Side-chain swaps in a nanobody against a bacterial nucleotidyl transferase domain protein

The target was a bacterial polymerase nucleotidyl transferase domain-containing protein.

Target sequence: MAKKTTNLDRIIKSFQRELKKMGIRSERVVVFGSYANGTAREDSDIDLFVVSRDWEKYNLRERLEILGVAAVRILEPVQAQGVTPHEIETKQVPMYWWDVVKEASVG

Starting nanobody, numbered sequentially along the chain: EVQLVESGGGLVQPGGSLTLSCAASGFTSSILYRAWYRQAPGKKRELVAFISRSGLTSYMDSVKGRFTISRDNAKNSVYLQMNSLRAEDTAVYYCAAVLSGRRGASWGQGTLVTVSS

The predicted pose of the binder on its target:
Amino acid sequence: MAKKTTNLDRIIKSFQRELKKMGIRSERVVVFGSYANGTAREDSDIDLFVVSRDWEKYNLRERLEILGVAAVRILEPVQAQGVTPHEIETKQVPMYWWDVVKEASVG
Amino acid sequence: EVQLVESGGGLVQPGGSLTLSCAASGFTSSILYRAWYRQAPGKKRELVAFISRSGLTSYMDSVKGRFTISRDNAKNSVYLQMNSLRAEDTAVYYCAAVLSGRRGASWGQGTLVTVSS
Repeated sequence: MAKKTTNLDRIIKSFQRELKKMGIRSERVVVFGSYANGTAREDSDIDLFVVSRDWEKYNLRERLEILGVAAVRILEPVQAQGVTPHEIETKQVPMYWWDVVKEASVG
Repeated sequence: EVQLVESGGGLVQPGGSLTLSCAASGFTSSILYRAWYRQAPGKKRELVAFISRSGLTSYMDSVKGRFTISRDNAKNSVYLQMNSLRAEDTAVYYCAAVLSGRRGASWGQGTLVTVSS
């Protein structure tokens, strides 16, 4: 019954829709930061990892650019990073990713 | 609260240049993204360019190589340098700010750019 969880889901779906328009089909979205650890306020930023094989052809800067366009188009305080499933499987992700997975499983 | 004021619009010939400015005042430390949108007559408002807090920039395809977004943090201002202007760039240009912890954007009132012979 958490209203904040419902609003977050709507924002994430809008974000995914914008990414899909740019050719990024999100397979999984992992929430981290204040929304994941239960410290979120109504005005907290939305920190996401977007898991997609479609990131394979993009370097880090290109991924951030695409993610930024999506965030600005929906006009929400989304701060996201993109990773591929392969990068997760081979641990080619930033070290803080493992803390994010732990925090998201609590949330 | 953040207030945004655009300036620099006007009439310019095709191939010409203009610089738009957007000054921010108020609680500006909360800004995550600064963006320029435009709305041509009879069309929906569209994102032209943005600059993030970290300085990452992006542009719509039709303006890449012609427009440059930049910022001056000391003046709390962002700029849109528009070069090689075309008739299709005619629009009201709006600056917008997406704020940390706030849904939606703060908008300026807009500045008209007309590209005409």

All structures and the effects of every swap were inferred from computational predictions rather than measured.

According to the prediction, the first mutant, p.Leu56Trp in the binder's CDR2, bound the target less well than the starting design. Leucine had rested against target Arg61 and Leu64, and tryptophan lay against the same residues. The larger ring apparently added bulk without finding a new partner, and the starting design remained the running best.

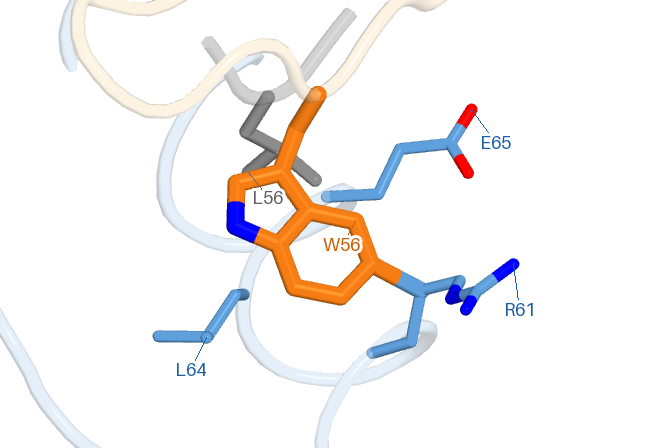
The p.Leu56Trp swap, with the old side chain in gray, the new one in orange and target Arg61, Leu64 and Glu65 in blue. Throughout, dashed lines are the polar contacts of just the one model drawn; the description keeps to bonds found in a majority of the models.

The binder with p.Leu56Tyr was predicted to underperform the running best. This mutant could not be placed reliably on the target, so what replaced leucine's contacts with target Arg61 and Leu64 was unknown. Taken with the tryptophan result, it suggested that large aromatic side chains suited this position poorly.

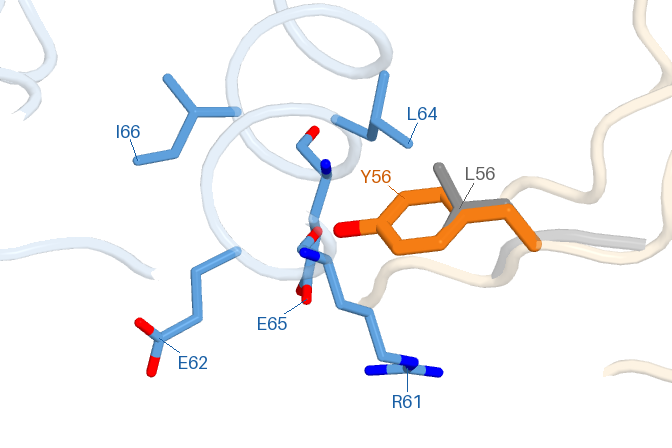
The p.Leu56Tyr mutant laid onto the earlier pose, near target Arg61, Leu64 and Glu65.

In CDR1, p.Tyr33Met weakened predicted binding. Tyrosine had packed against Ala71 and Val72 of a target helix and hydrogen-bonded to the backbone of target Val78 in a strand. Methionine touched Gly68 and Val72 but made no such bond. The tyrosine's link between helix and strand probably mattered, and it was retained.

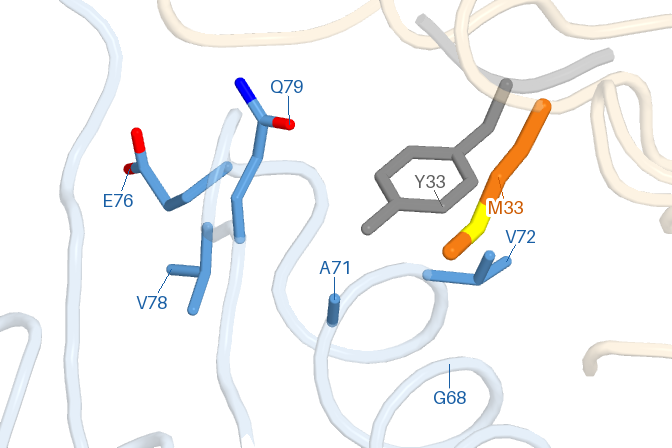
The p.Tyr33Met swap with target Gly68, Ala71, Val72 and Val78.

For p.Ala35Arg, also in CDR1, the takeaway was that predicted binding deteriorated sharply. Alanine had only grazed target Val72, and the arginine mutant yielded no trustworthy arrangement of the complex. A long, charged side chain may have been hard to accommodate beside that nonpolar residue. Alanine stayed.

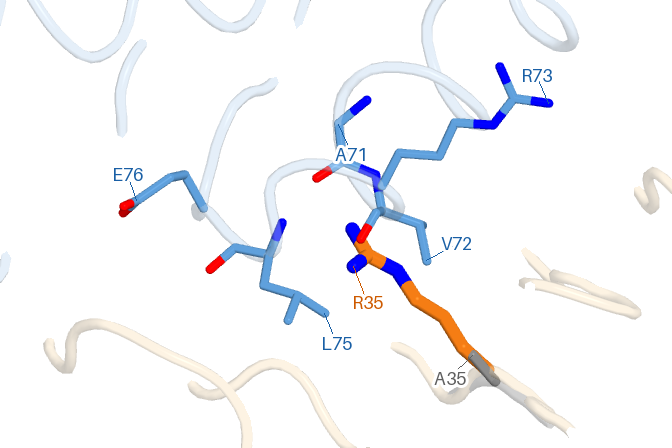
The p.Ala35Arg mutant laid onto the earlier pose, near target Ala71, Val72 and Leu75.

The prediction had the p.Leu56Val mutant binding better than the running best. Valine kept leucine's contact with target Leu64 and exchanged Arg61 for Glu65, while binder Ser58 lost its hydrogen bond to that glutamate. A compact, branched hydrophobic group seemed to fit this part of the helix better than leucine or the aromatics. The swap was carried forward.

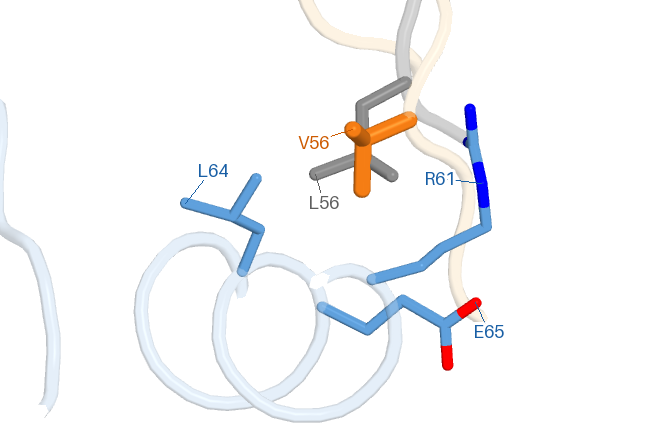
The p.Leu56Val swap with target Arg61, Leu64 and Glu65.

The binder with p.Gly101Lys in CDR3 roughly matched the running best in predicted binding. Glycine and lysine both hydrogen-bonded to target Asp45 through the binder's main chain. That bond needed no particular side chain, which may explain why the added charge made little difference. The swap was not kept.

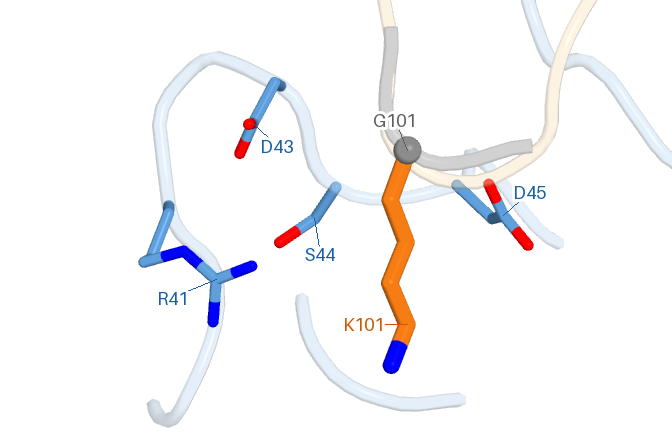
The p.Gly101Lys swap with target Arg41, Asp43, Ser44 and Asp45.

Further along CDR3, p.Arg103Tyr weakened modelled binding. In the running best, arginine lay against target Ile11 and Glu76 and formed a salt bridge with the latter. Tyrosine reached target Asn7, Ile11, Ile46 and Pro77 and hydrogen-bonded to target Tyr35, while the backbone of binder Gly104 gained a bond to Glu76. The broader contact apparently did not repay the lost charge pair, and arginine stayed.

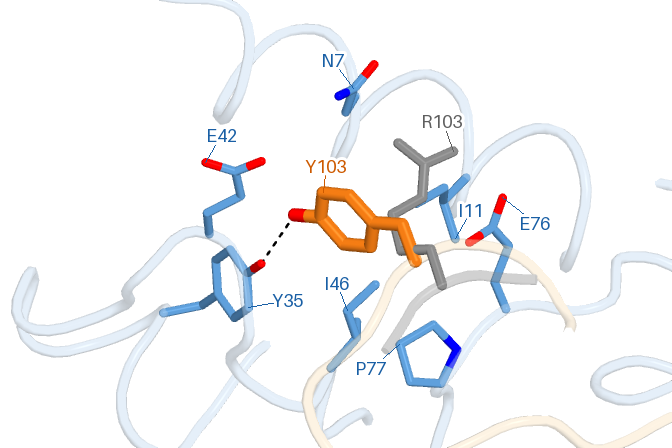
The p.Arg103Tyr swap with target Asn7, Ile11, Tyr35, Ile46, Glu76 and Pro77.

With p.Leu99Lys in CDR3, predicted binding held about steady. Either side chain merely brushed target Pro77. Elsewhere, binder Arg102 gained a main-chain hydrogen bond with the backbone of target Glu42, while binder Leu32, Ser100 and Arg103 lost interactions with target Gln79, Asp45 and Ile11, respectively. These shifts may have offset one another, and the running best was unchanged.

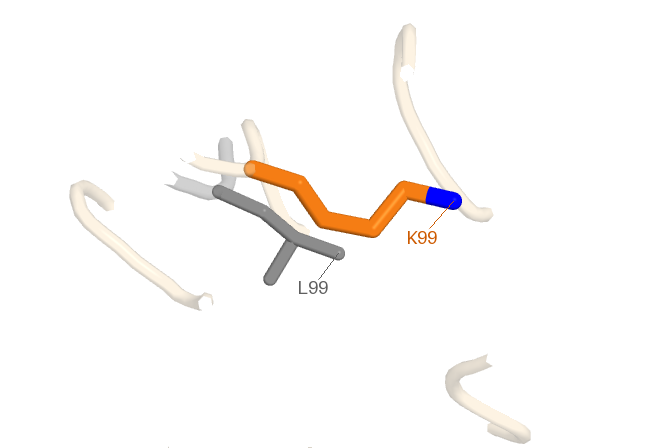
The p.Leu99Lys swap, with no target residue close enough to be drawn.

By the prediction, the p.Ser100Met mutant bound less well than the running best. This CDR3 serine had hydrogen-bonded to Asp45 in a target loop, whereas methionine only leaned against it. A thioether is a poor substitute for a hydroxyl beside a carboxylate, which probably accounted for the decline. Serine was retained.

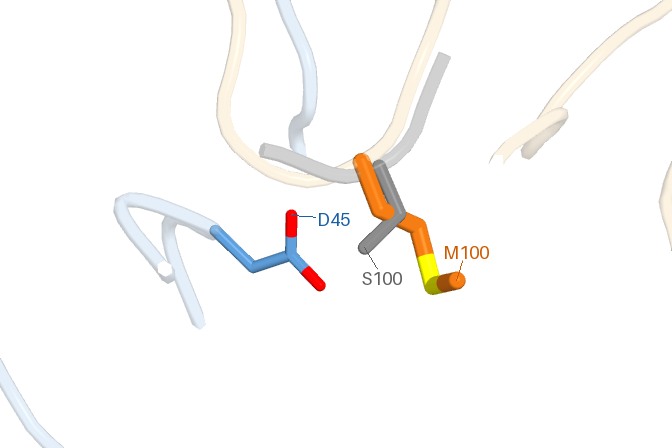
The p.Ser100Met swap with target Asp45.

The binder with p.Phe50Lys in CDR2 was predicted to fall far short of the running best. Phenylalanine had covered Gly68, Val69 and Val72 on the target helix, where the glycine's lack of a side chain left room for a ring. The lysine mutant's placement was uncertain, but a charge on this nonpolar patch was a plausible cause. The swap was dropped.

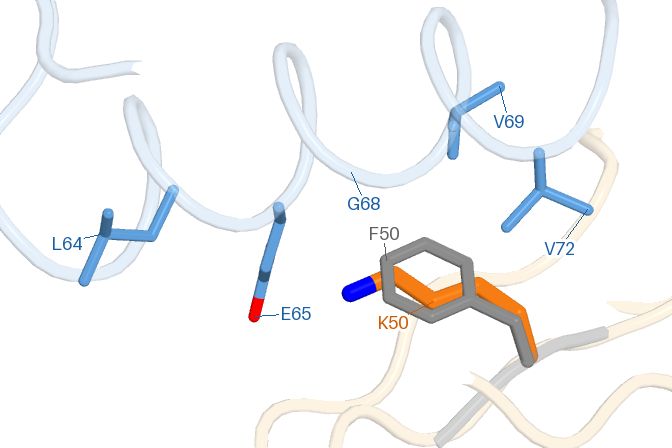
The p.Phe50Lys swap with target Gly68, Val69 and Val72.

At the same position, p.Phe50Tyr left predicted binding essentially as it was. Tyrosine preserved the ring's contacts with target Gly68, Val69 and Val72 and added hydrogen bonding to the backbone of target Leu64 and Glu65. The new bonding may only have repaid the cost of removing water from the hydroxyl. Phenylalanine remained in the running best.

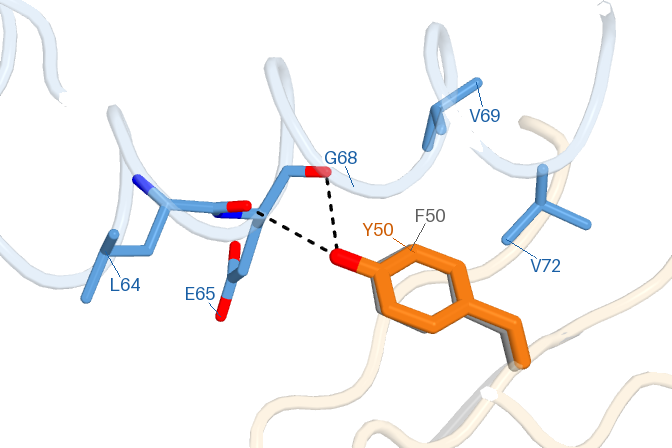
The p.Phe50Tyr swap with target Leu64, Glu65, Gly68, Val69 and Val72.

The upshot of p.Val98Lys in CDR3 was a steep fall in predicted binding. Valine had sat against target Leu75, which binder Tyr37, Ala105 and Trp107 also contacted in the starting design. No dependable geometry emerged for the mutant, though lysine would presumably have brought a charge into this hydrophobic cluster. Valine stayed.

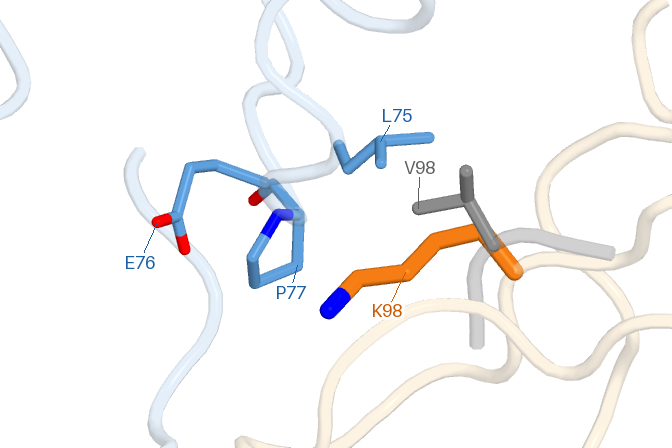
The p.Val98Lys mutant laid onto the earlier pose, near target Leu75, Glu76 and Pro77.

According to the prediction, the p.Val56Ser mutant bound far less well than the running best. Valine had packed against target Leu64 and Glu65, but serine maintained no consistent contact with the target. Smallness alone therefore seemed insufficient: the position appeared to need enough nonpolar surface to reach the helix, without the bulk of leucine or an aromatic ring. Valine was kept.

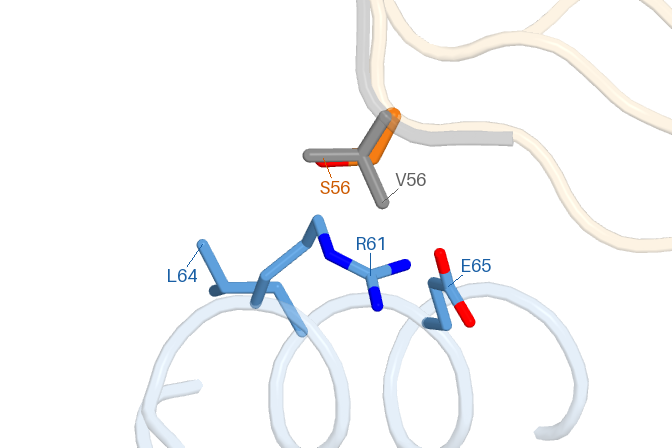
The p.Val56Ser swap with target Arg61, Leu64 and Glu65.

The binder with p.Leu32Ser in CDR1 was predicted to outbind the running best. Leucine had rested on target Pro77 and Gln79. Serine still touched Pro77 and now hydrogen-bonded to target Asp45 and Gln79. In addition, binder Arg53 gained a salt bridge with Asp45, and binder Tyr33 reached target Gly68. A small hydroxyl-bearing residue seemed to suit these polar neighbors, and the mutant became the running best.

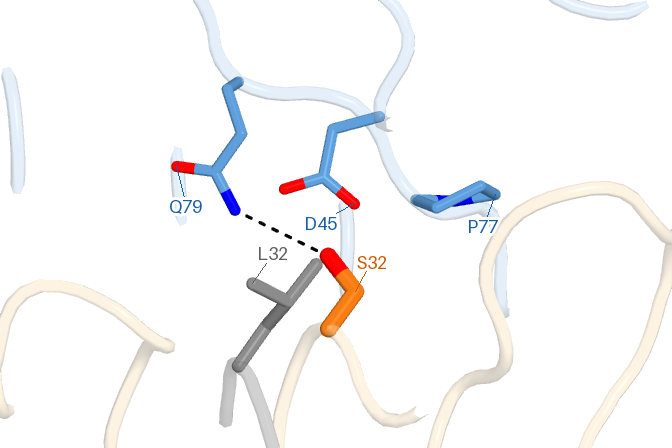
The p.Leu32Ser swap with target Asp45, Pro77 and Gln79.

At that same CDR1 position, p.Ser32Gly greatly weakened predicted binding. Serine's hydrogen bonds to target Asp45 and Gln79 and its packing against Pro77 disappeared, and glycine held no lasting contact in their place. Serine's advantage thus probably came from its own interactions, beyond simply making room. It was retained.

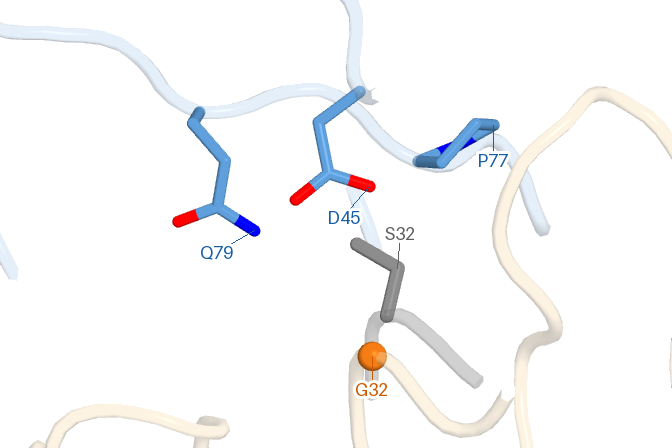
The p.Ser32Gly swap with target Asp45, Pro77 and Gln79.

For p.Ser32Tyr, the result was a marked deterioration in computed binding. Tyrosine hydrogen-bonded to and lay against target Gln79 but gave up Asp45 and Pro77. Binder Arg53 lost its salt bridge with Asp45, and binder Ser58 and Ser100 lost their packing against target Glu65 and Asp43, respectively. A hydroxyl carried on a large ring apparently disturbed the surrounding fit, so serine stayed.

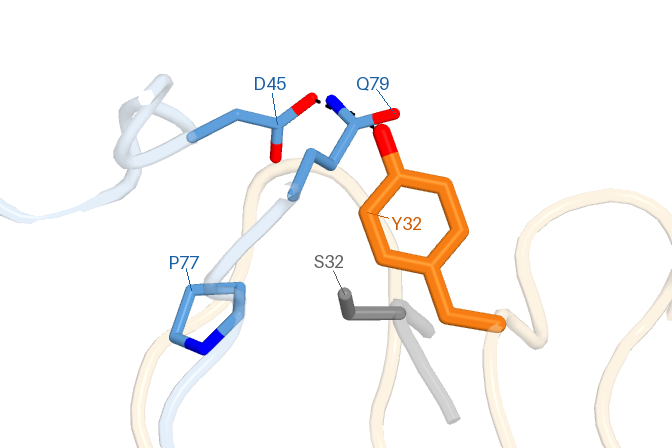
The p.Ser32Tyr swap with target Asp45, Pro77 and Gln79.

In the prediction, the p.Ser58Gly mutant bound better than the running best. This CDR2 serine had packed against target Glu65, which glycine scarcely reached. Binder Val56 also lost contact with Glu65, but binder Phe50 now packed against it and the backbone of binder Tyr59 hydrogen-bonded to it, while binder Leu47 reached target Arg73. Removing the side chain may have let its neighbors settle against the helix. The swap was kept.

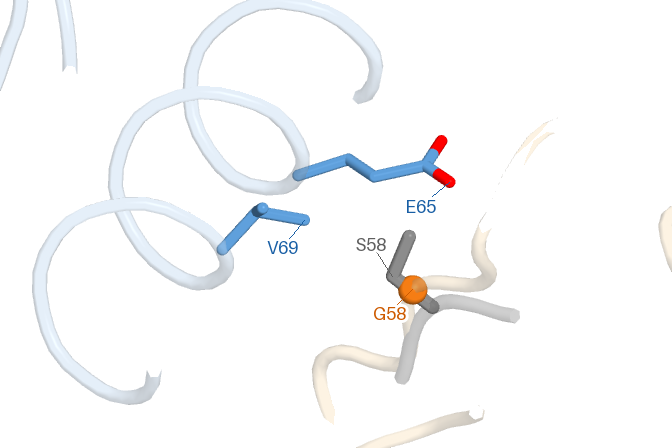
The p.Ser58Gly swap with target Glu65 and Val69.

The best design overall combined p.Leu32Ser, p.Leu56Val and p.Ser58Gly. It was predicted to bind far better than the starting nanobody, and its interface was modelled with confidence.

Final sequence: EVQLVESGGGLVQPGGSLTLSCAASGFTSSISYRAWYRQAPGKKRELVAFISRSGVTGYMDSVKGRFTISRDNAKNSVYLQMNSLRAEDTAVYYCAAVLSGRRGASWGQGTLVTVSS

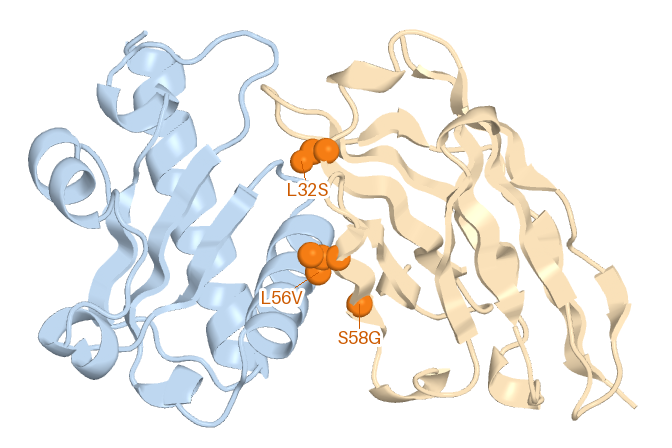
The final complex, with the target in pale blue, the binder in pale orange and the side chains that differ from the start as orange spheres.

Taken together, the predictions favored a nonpolar binder face over target Gly68, Val69, Ala71, Val72 and Leu75. That meant an aromatic ring at binder position 50, with phenylalanine and tyrosine about equal, Tyr33 bonded to the backbone of target Val78, and Val98 against Leu75. Binder Tyr37, Leu47, Ala105 and Trp107 completed this face but were not varied. Near target Leu64 and Glu65, the predictions preferred a compact hydrophobic valine at binder position 56 and glycine over serine at 58, and binder Lys64 paired with the glutamate in the final model.

Around target Asp45, they favored small hydrogen-bonding side chains, namely binder Ser32 and Ser100, accompanied by a salt bridge from binder Arg53. Arginine was preferred to tyrosine at binder position 103, although it was not among the final model's contacts. Lysine was tolerated at binder positions 99 and 101 without clear benefit. The predictions disfavored long, positively charged side chains at binder positions 35, 50 and 98, large aromatics at 32 and 56, methionine in place of the hydrogen-bonding residues at 33 and 100, and trimming position 32 to glycine or position 56 to serine.